We start with an antibody Fv, modelled against a UBX domain-containing protein from Gemmatimonadota.

Here is the target, possibly a single domain of that protein: MATQEPSILKKLLFRYDGAADSEKVKFTSAGGQDWQASLCLHSGTNPQSPRLLVMFRNRTRPKDPQRYTLVPPGYSKVPSEAAKQLSEDDLQKLLASSVEV

And here is the starting design: VH: QVQLVESGGGVVRPGRSLRLSCAASGFTFSDYDFNWVRQAPGKGLEWVAYIDYIDGNKYYRDSVKGRFTISRDDSKNTLYLQMNSLRTEDTAVYYCAREGTEDPETGELQEAMDVWGLGTTVTVSS VL: DIVMTQSPLSLSVTPGEPASISCRSSQSVVFDETNSDLDWYLQKPGHSPQLLIYLYSKRASGVPDRFSGSGSGTEYTLKISRVEAEDVGVYYCMQNLQIPYTFGQGTKLEIK

Predicted complex (target, then binder):
């Protein structure tokens, strides 16, 4: 089952996207493709200082791998409020520095 | 036996609505992505909509955006296409199609429509 | 939108002879270094479409080995090494690299 791992990762990332406090935002990348950003609060390895996580999905190419990054400090930890604070330019910059899942 | 069966087609006037259903059996519905594909009389195949299984993201061809809604109910093993504000150019046979996952022999990611329904006919005429 | 153009649009083949159908895309449909998101479907008369080839060259389960797919970039070919009566129908190429997903216009294969 050499390719089973991508399916497991997809299912795990779906749980992050489906978390009760997650918030989804659509935007256009600098290259003109349609994307979705999903924001959720993540405890990670430091549960005393949770960070806002953003997951990116390419809506123009839905079968491309997802990407993710942490949102820098200074934004609300409530995903719906952070979504209002993040401009399209902010999302484009976060996407450009994101890593592939 | 893996099977998809569409229903809900019919003859309607422009501006009316129809809801298509696609009943699935013989496989774990919730593990798969799905497409709707249509074929106008005497014409070729045309992709309409796609829904993924991970978070239910939905994708449409431009000519149906805002009028059609693809949806799924995993508890009922059923895919839907809600078609509002129908136009004469929507006249077609509508197929649902399952997006294949891993090839069981090779483990390759297939991502192609490996199972198709029988089709249901939608006719929009004045 | 990626436009898929098939040729020929119709062909008649003597049973046992080879057939070749070409599909050209207006943009690259290459997904990665070894794969392209290009599929082939057959619609037999009076039937739903059925998958023949996925990832430009891989045969779907149950498809005879007389069918083969090849190509790169924007040029793809479906070959049938020896046409049989059951191969009659309309063949479609399709790209599923980017939204909207698009089909070629179809190639009708008939037996002489």
């Amino acid at each position: 089952m050499a390719t089973q791992e991508p399916s497991i990762l997809k299912k795990l990332l779906f749980r992050y996207d489906g978390a009760a406090d997650s918030e989804k935002v659509k935007f256009t990348s600098a290259g003109g493709q349609d994307w979705q950003a999903s924001l959720c609060l993540h405890s990670g390895t430091n549960p005393q200082s949770p960070r806002l996580l953003v997951m990116f999905r390419n809506r123009t190419r839905p079968k491309d791998p997802q990407r993710y990054t942490l949102v820098p400090p200074g934004y609300s930890k409530v995903p719906s409020e952070a979504a209002k604070q993040l401009s399209e330019d902010d999302l484009q910059k976060l996407l450009a520095s994101s890593v592939e899942v | 036996q893996v099977q998809l069966v569409e229903s809900g087609g019919g003859v309607v006037r422009p501006g009316r609505s129809l809801r298509l259903s696609c009943a699935a059996s013989g496989f774990t519905f919730s593990d798969y992505d799905f497409n709707w594909v249509r074929q106008a009389p005497g014409k070729g195949l045309e992709w309409v909509a796609y829904i993924d299984y991970i978070d239910g993201n939905k994708y449409y061809r431009d000519s149906v955006k805002g009028r059609f809604t693809i949806s799924r109910d995993d508890s009922k093993n059923t895919l839907y296409l809600q078609m509002n504000s129908l136009r004469t150019e929507d006249t077609a046979v509508y197929y649902c199609a399952r997006e294949g996952t891993e090839d069981p022999e090779t483990g390759e990611l297939q991502e192609a429509m490996d199972v198709w329904g029988l089709g249901t006919t939608v006719t929009v005429s004045s | 939108d990626i436009v898929m153009t098939q040729s020929p649009l119709s062909l008649s083949v003597t049973p046992g002879e080879p057939a070749s159908i070409s599909c050209r895309s207006s943009q690259s449909v290459v997904f990665d270094e070894t794969n392209s998101d290009l599929d082939w479907y057959l619609q037999k008369p009076g039937h739903s479409p059925q998958l023949l080839i996925y990832l430009y060259s891989k045969r779907a389960s149950g498809v005879p080995d007389r069918f083969s797919g090849s190509g790169s970039g924007t040029e793809y070919t479906l070959k049938i090494s020896r046409v049989e009566a059951e191969d009659v129908g309309v063949y479609y190429c399709m790209q599923n690299l980017q939204i909207p997903y698009t089909f070629g216009q179809g190639t009708k294969l008939e037996i002489k």

Every structure and outcome here is a computed prediction, not an experimental result. Numbering runs sequentially along each chain, without an antibody scheme.

The Fv sits on a largely basic patch. In heavy-chain CDR-H2, Asp52 and Asp55 form salt bridges with the target's strand residue Arg57, and Asp55 also pairs with target Lys24. Alongside runs a target loop, Arg59 to Gln66. Heavy-chain Tyr59 and light-chain CDR-L3 rest against it, while heavy-chain Glu99 pairs with its Lys63. We compare each step with the best design so far, the parent sequence.

## Step 1: Heavy-chain 100

Per the model, heavy-chain Gly100Pro probably enhances recognition of the target, so it carries forward. Neither residue makes a lasting target contact. Proline may stiffen CDR-H3 in a useful shape, but that is an inference.

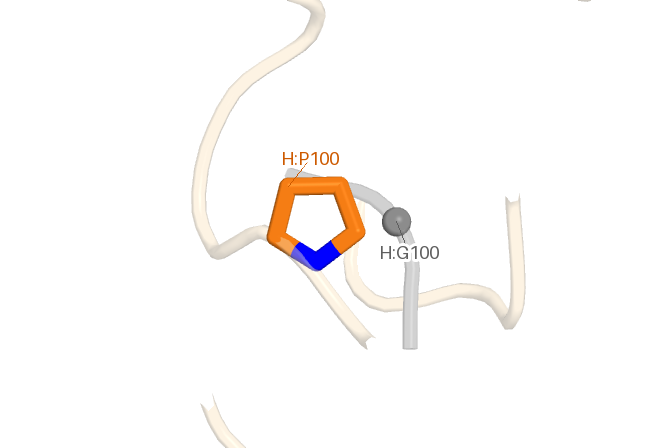
Heavy-chain Gly100Pro, old in gray and new in orange, with target residues, otherwise blue, too distant to draw. In every panel, a dashed line is a polar contact in that particular model; a bond that most other predictions lack is treated as absent in the text.

## Step 2: Heavy-chain 58

With heavy-chain Lys58Glu, predicted binding is enhanced, and the mutation stays. Either residue hydrogen-bonds to target Arg59 through its backbone. Nearby, heavy-chain Asp55 and Asn57 gain hydrogen bonds to target Gln36, and the Asp55 backbone gains one to target Lys24. Reversing the charge plausibly helps CDR-H2 settle against this basic surface.

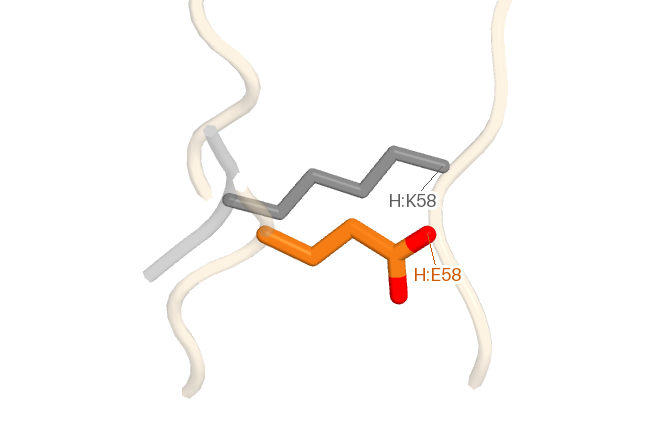
Heavy-chain Lys58Glu, with no target residue near enough to draw.

## Step 3: CDR-H2 and CDR-H3

The heavy-chain Tyr50Arg + Tyr59Leu + Glu102Arg + Gly107Arg mutant is expected to bind far less avidly than the parent sequence. Beforehand, Tyr50 grazes target Pro62 and Lys63, Tyr59 lies against target Arg59 and Pro62, and the other two make no stable contact. Afterward, the model cannot place the Fv reliably. Lost aromatic packing and added positive charge are both suspects.

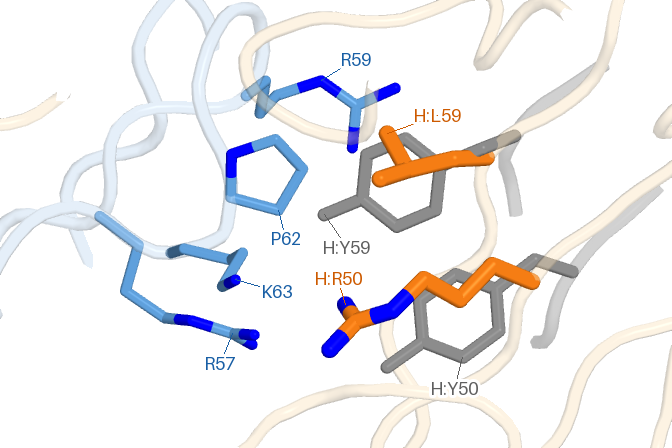
Heavy-chain Tyr59Leu and Tyr50Arg, with target Arg57, Arg59, Pro62 and Lys63.

## Step 4: Heavy-chain 59

Now take heavy-chain Tyr59Leu alone. This binder is predicted to bind far more weakly than the parent sequence, again with no dependable pose. Leucine presumably cannot replace the broad ring lying against target Arg59 and Pro62.

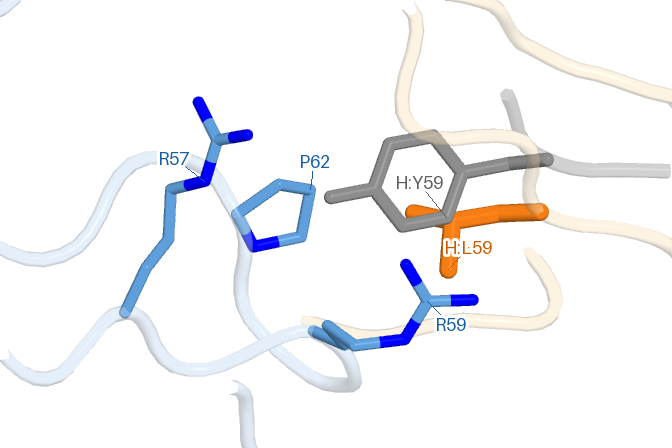
Heavy-chain Tyr59Leu, with target Arg57, Arg59 and Pro62.

## Step 5: Light-chain 97

According to the model, light-chain Leu97Gln probably impairs recognition. Both side chains lean on target Arg61, and glutamine adds a hydrogen bond, while light-chain Phe31 trades target Asp64 for Pro65. The new bond may not repay the cost of stripping water from a polar group.

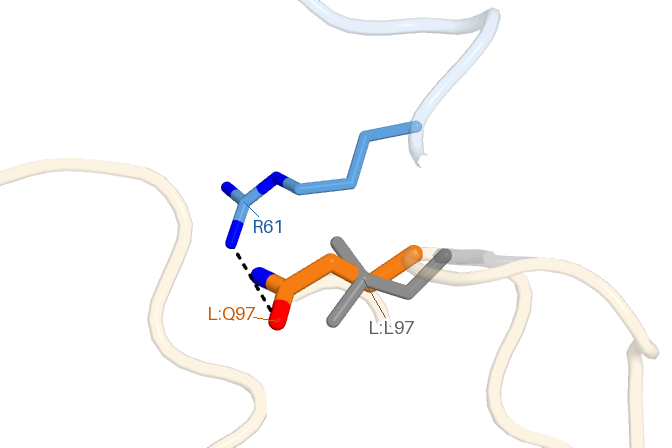
Light-chain Leu97Gln beside target Arg61.

## Step 6: Heavy-chain 30

With heavy-chain Ser30Asp, computed binding is roughly preserved. Neither residue engages the target from this CDR-H1 position, and the parent sequence keeps serine.

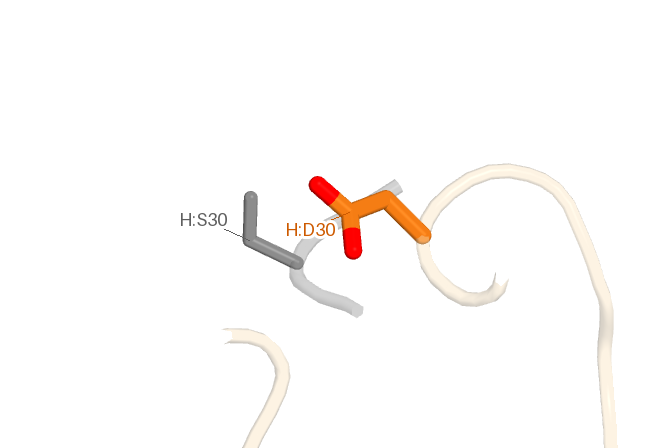
Heavy-chain Ser30Asp, with no target residue in range.

## Step 7: Heavy-chain 107

The heavy-chain Gly107Thr mutant is expected to bind about as the parent sequence does. This CDR-H3 position has no persistent target contact either way, and glycine stays.

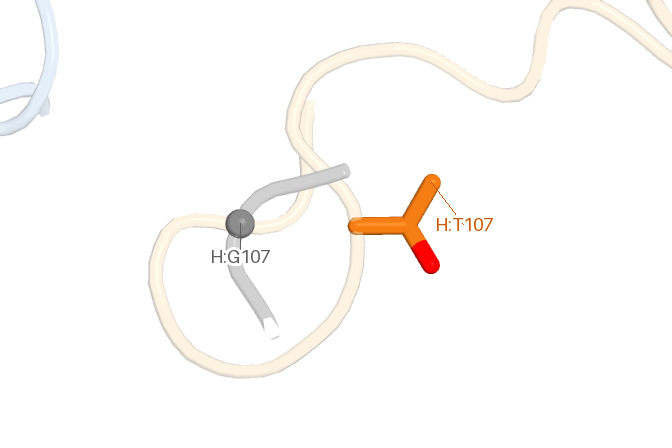
Heavy-chain Gly107Thr, with the old binder overlaid on the new pose and no target residue in range.

## Step 8: CDR-H2 and CDR-L3

Consider heavy-chain Tyr50Glu + Tyr53Gln + light-chain Ile99Asn. This binder is predicted to bind far more weakly than the parent sequence. Originally, Ile99 covers target Pro62 and shares a backbone hydrogen bond with target Thr60, while Tyr50 only brushes the loop and Tyr53 makes no lasting contact. The variant has no trustworthy pose. Losing nonpolar surface around Pro62 could matter, but we cannot blame one mutation.

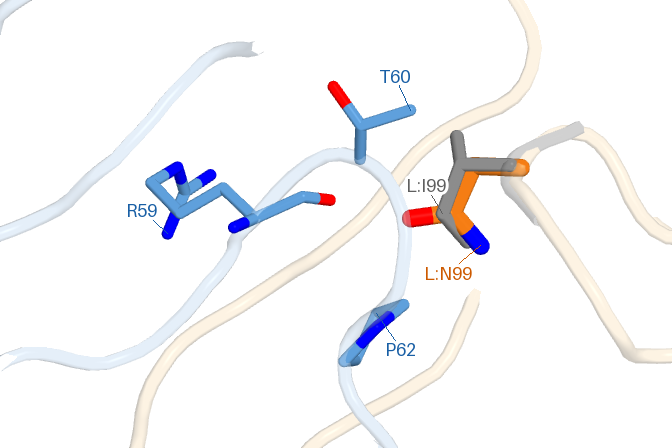
Light-chain Ile99Asn overlaid on the earlier pose, with target Arg59, Thr60 and Pro62.

## Step 9: Threonine at heavy-chain 55

Per the model, heavy-chain Asp55Thr probably impairs recognition severely. Aspartate engages target Lys24, Gln36 and Arg57, whereas threonine merely skims target Asp17 and Arg57. The Fv shifts, and heavy-chain Asn57 and Glu58 lose their hydrogen bonds to the target. The salt bridge to Arg57 may anchor this whole stretch.

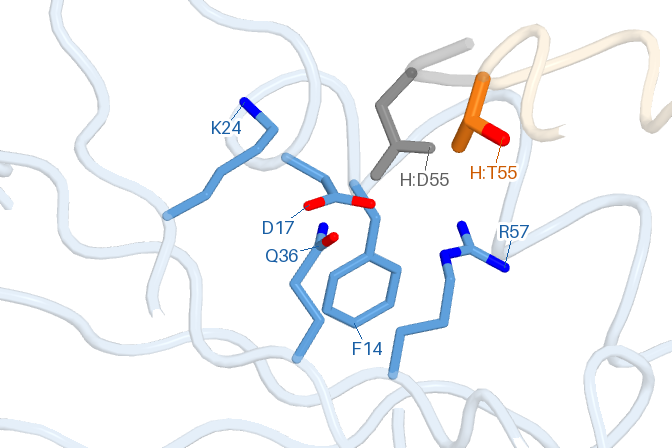
Heavy-chain Asp55Thr, with target Asp17, Lys24, Gln36 and Arg57.

## Step 10: Asparagine at heavy-chain 55

With heavy-chain Asp55Asn, predicted binding is diminished. Asparagine leaves aspartate's partners and hydrogen-bonds to target Asp17 and the backbone of target Phe14 and Gly18. Since the two side chains are similar in size, charge looks like the important difference.

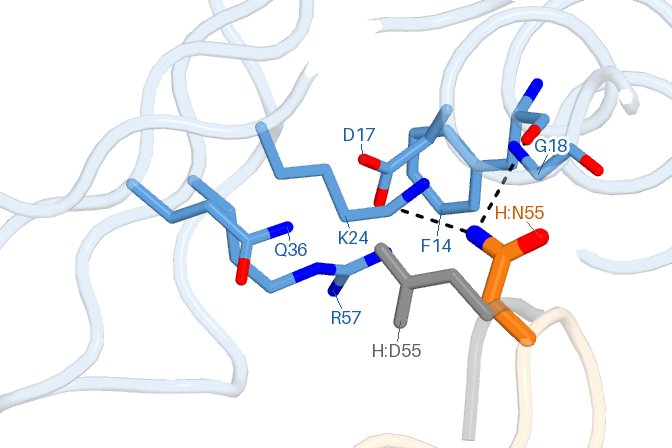
Heavy-chain Asp55Asn, with target Phe14, Asp17, Gly18 and Arg57.

## Step 11: Heavy-chain 53, 57 and 102

The heavy-chain Tyr53Glu + Asn57Thr + Glu102Phe mutant is expected to bind less avidly than the parent sequence. Position 57 switches its hydrogen bond from target Gln36 to Arg57, and heavy-chain Asp55 loses its backbone bond to target Lys24. The other mutated positions have no steady contact before or after, though they may still contribute.

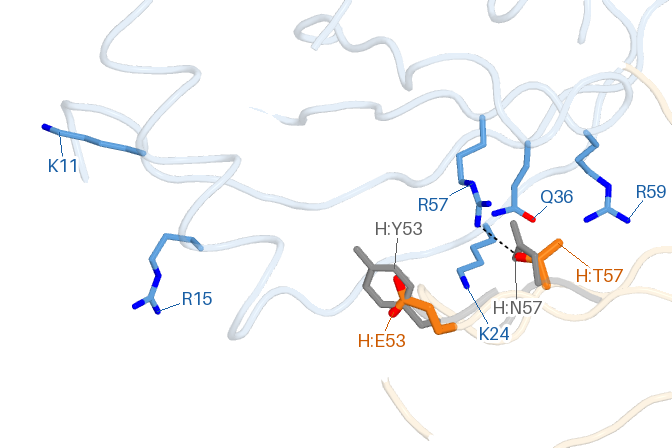
Heavy-chain Asn57Thr and Tyr53Glu, with target Lys24, Gln36 and Arg57.

## Step 12: Three loops

Next comes heavy-chain Asp55Trp + Glu102Arg + light-chain Asn96Asp. Modelled binding is far weaker than for the parent sequence. Tryptophan lies against target Leu13, Asp17, Arg57 and Gln66, giving up aspartate's polar bonds, and the Fv moves. Arg102 finds no stable partner. Asp96 turns a faint touch on target Lys63 into a salt bridge, which does not rescue the combination.

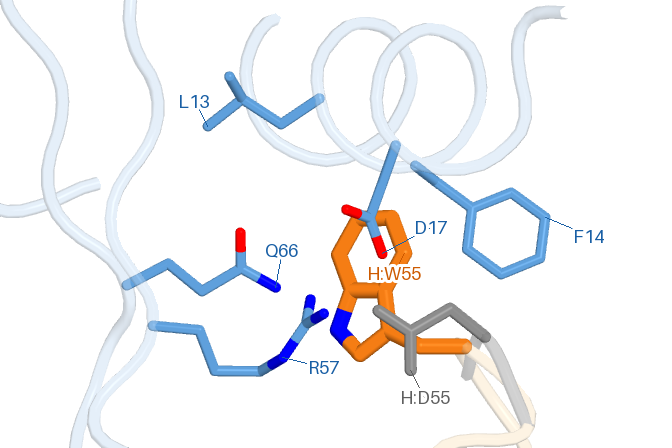
Heavy-chain Asp55Trp, with the old binder overlaid on the new pose, near target Leu13, Asp17, Arg57 and Gln66.

## Step 13: Tryptophan at heavy-chain 55

By the model's account, heavy-chain Asp55Trp alone probably impairs recognition. Its ring rests on target Asp17 and Arg57, apparently a poor substitute for the salt bridge. The loss is smaller than in step 12, suggesting that the accompanying mutations add a cost in that setting.

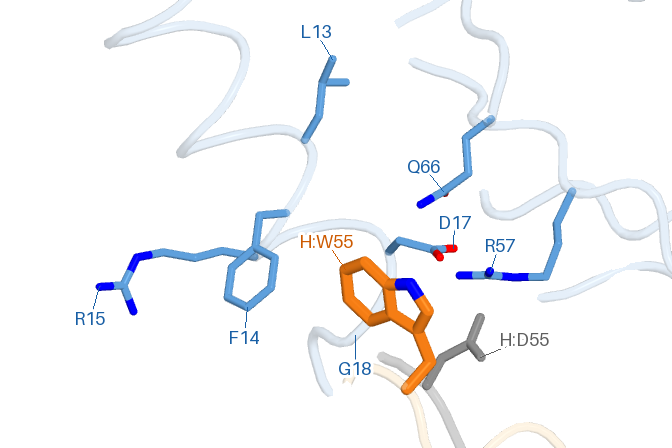
Heavy-chain Asp55Trp, with target Phe14, Asp17 and Arg57.

## Step 14: CDR-H1, CDR-H3 and CDR-L3

With heavy-chain Asp31Asn + Glu102Arg + light-chain Tyr101Trp, predicted binding is enhanced, and all three carry forward. Where tyrosine only grazes target Pro62 and Lys63, the larger tryptophan presses against both. Heavy-chain Tyr50 and Ile54 also settle onto target Pro62 and Arg57, respectively. Neither heavy-chain mutation makes a steady contact, so better filling by tryptophan is plausible, though no variant isolates it.

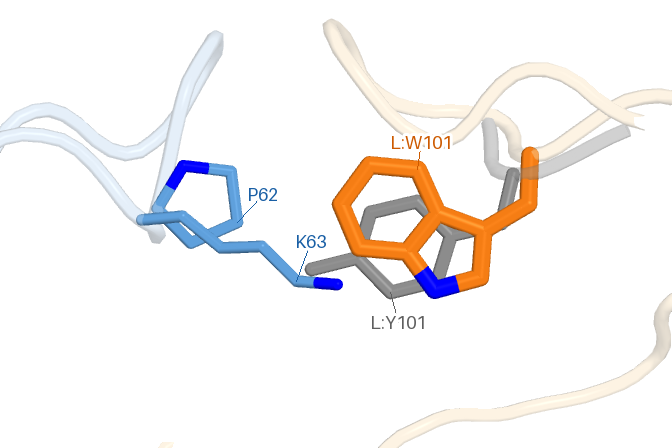
Light-chain Tyr101Trp, with target Pro62 and Lys63.

## Step 15: Lysine at heavy-chain 55

The heavy-chain Asp55Lys mutant is expected to bind far less avidly than the parent sequence. The bonds to target Gln36 and Arg57 vanish, leaving a glancing contact with target Lys24 in a shifted pose. These basic neighbours probably repel the lysine.

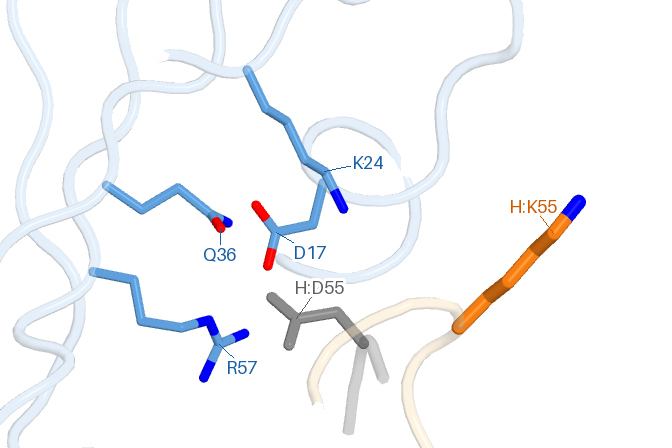
Heavy-chain Asp55Lys, with target Asp17, Lys24, Gln36 and Arg57.

## Step 16: CDR-H3, CDR-L1 and CDR-L3

Now consider heavy-chain Glu99Asp + light-chain Phe31Tyr + Asp37Leu + Asn96Asp. This binder is predicted to bind more strongly than the parent sequence, and replaces it.

The pose shifts, and contacts gather around target Lys63. Heavy-chain Asp99 keeps its predecessor's salt bridge, light-chain Asp96 adds another, and light-chain Leu37 just reaches the lysine. Heavy-chain Thr101 packs there as Glu111 lets go, and heavy-chain Arg102 hydrogen-bonds to the lysine's backbone. Light-chain Tyr31 rests on target Asp64, which phenylalanine only brushed. Enclosing Lys63 with complementary charge may explain the gain, but the credit belongs to the set.

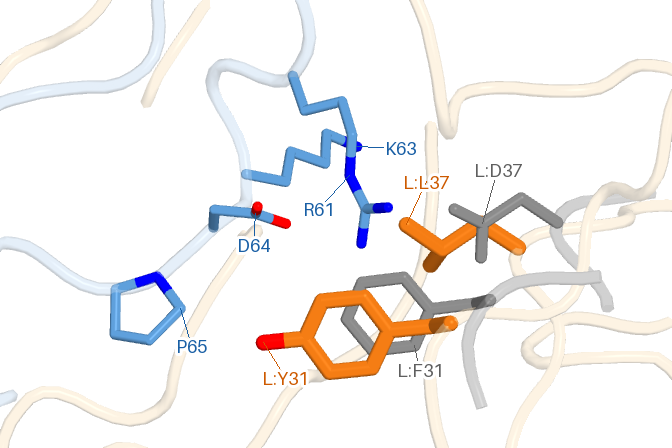
Light-chain Phe31Tyr and Asp37Leu, with target Arg61, Lys63, Asp64 and Pro65.

## Step 17: CDR-H2, CDR-H3 and CDR-L3

Per the model, heavy-chain Asp55Trp + Glu58Gln + Leu109Gln + light-chain Leu97Asp probably impairs recognition severely. Heavy-chain Trp55 packs broadly but forfeits the salt bridge to target Arg57, Gln58 loses the backbone bond to target Arg59, and Gln109, like leucine, skims target Lys63. Light-chain Asp97 pairs with target Arg61 but approaches the like-charged target Asp64. Several of these changes could share the blame.

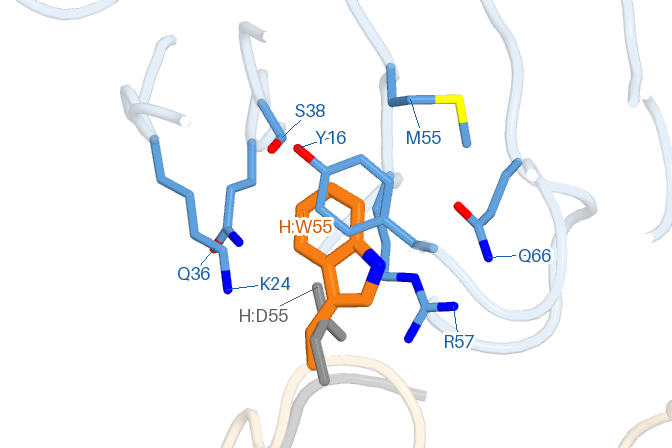
Heavy-chain Asp55Trp, with target Lys24, Gln36, Ser38, Met55 and Arg57.

## What the predictions favor

The best design combines steps 1, 2, 14 and 16: VH: QVQLVESGGGVVRPGRSLRLSCAASGFTFSNYDFNWVRQAPGKGLEWVAYIDYIDGNEYYRDSVKGRFTISRDDSKNTLYLQMNSLRTEDTAVYYCARDPTRDPETGELQEAMDVWGLGTTVTVSS VL: DIVMTQSPLSLSVTPGEPASISCRSSQSVVYDETNSLLDWYLQKPGHSPQLLIYLYSKRASGVPDRFSGSGSGTEYTLKISRVEAEDVGVYYCMQDLQIPWTFGQGTKLEIK

Its predicted binding is far better than the start's, with moderate confidence in the modelled interface.

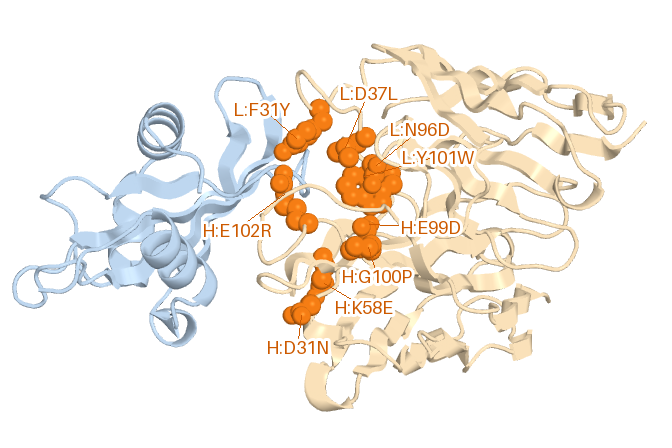
The final complex, with the target pale blue, the binder pale orange and side chains changed from the start as orange spheres.

So what does this target want? At its strands, the predictions favor an acidic CDR-H2: heavy-chain Asp52 and Asp55 facing target Arg57, heavy-chain Asn57 bonding to target Gln36, and glutamate at heavy-chain 58.

Along its loop, they favor aromatic rings at heavy-chain 59 and light-chain 101 around target Pro62, with nonpolar light-chain Leu97 and Ile99 alongside. For target Lys63, they favor acids at heavy-chain 99 and light-chain 96, with proline at heavy-chain 100 nearby. Support for those acids, and for light-chain Ile99 and Trp101, comes only from combined mutations.

They disfavor replacing heavy-chain Asp55, trading heavy-chain Tyr59 for leucine, or making light-chain Leu97 polar, even when the replacement offers a new hydrogen bond.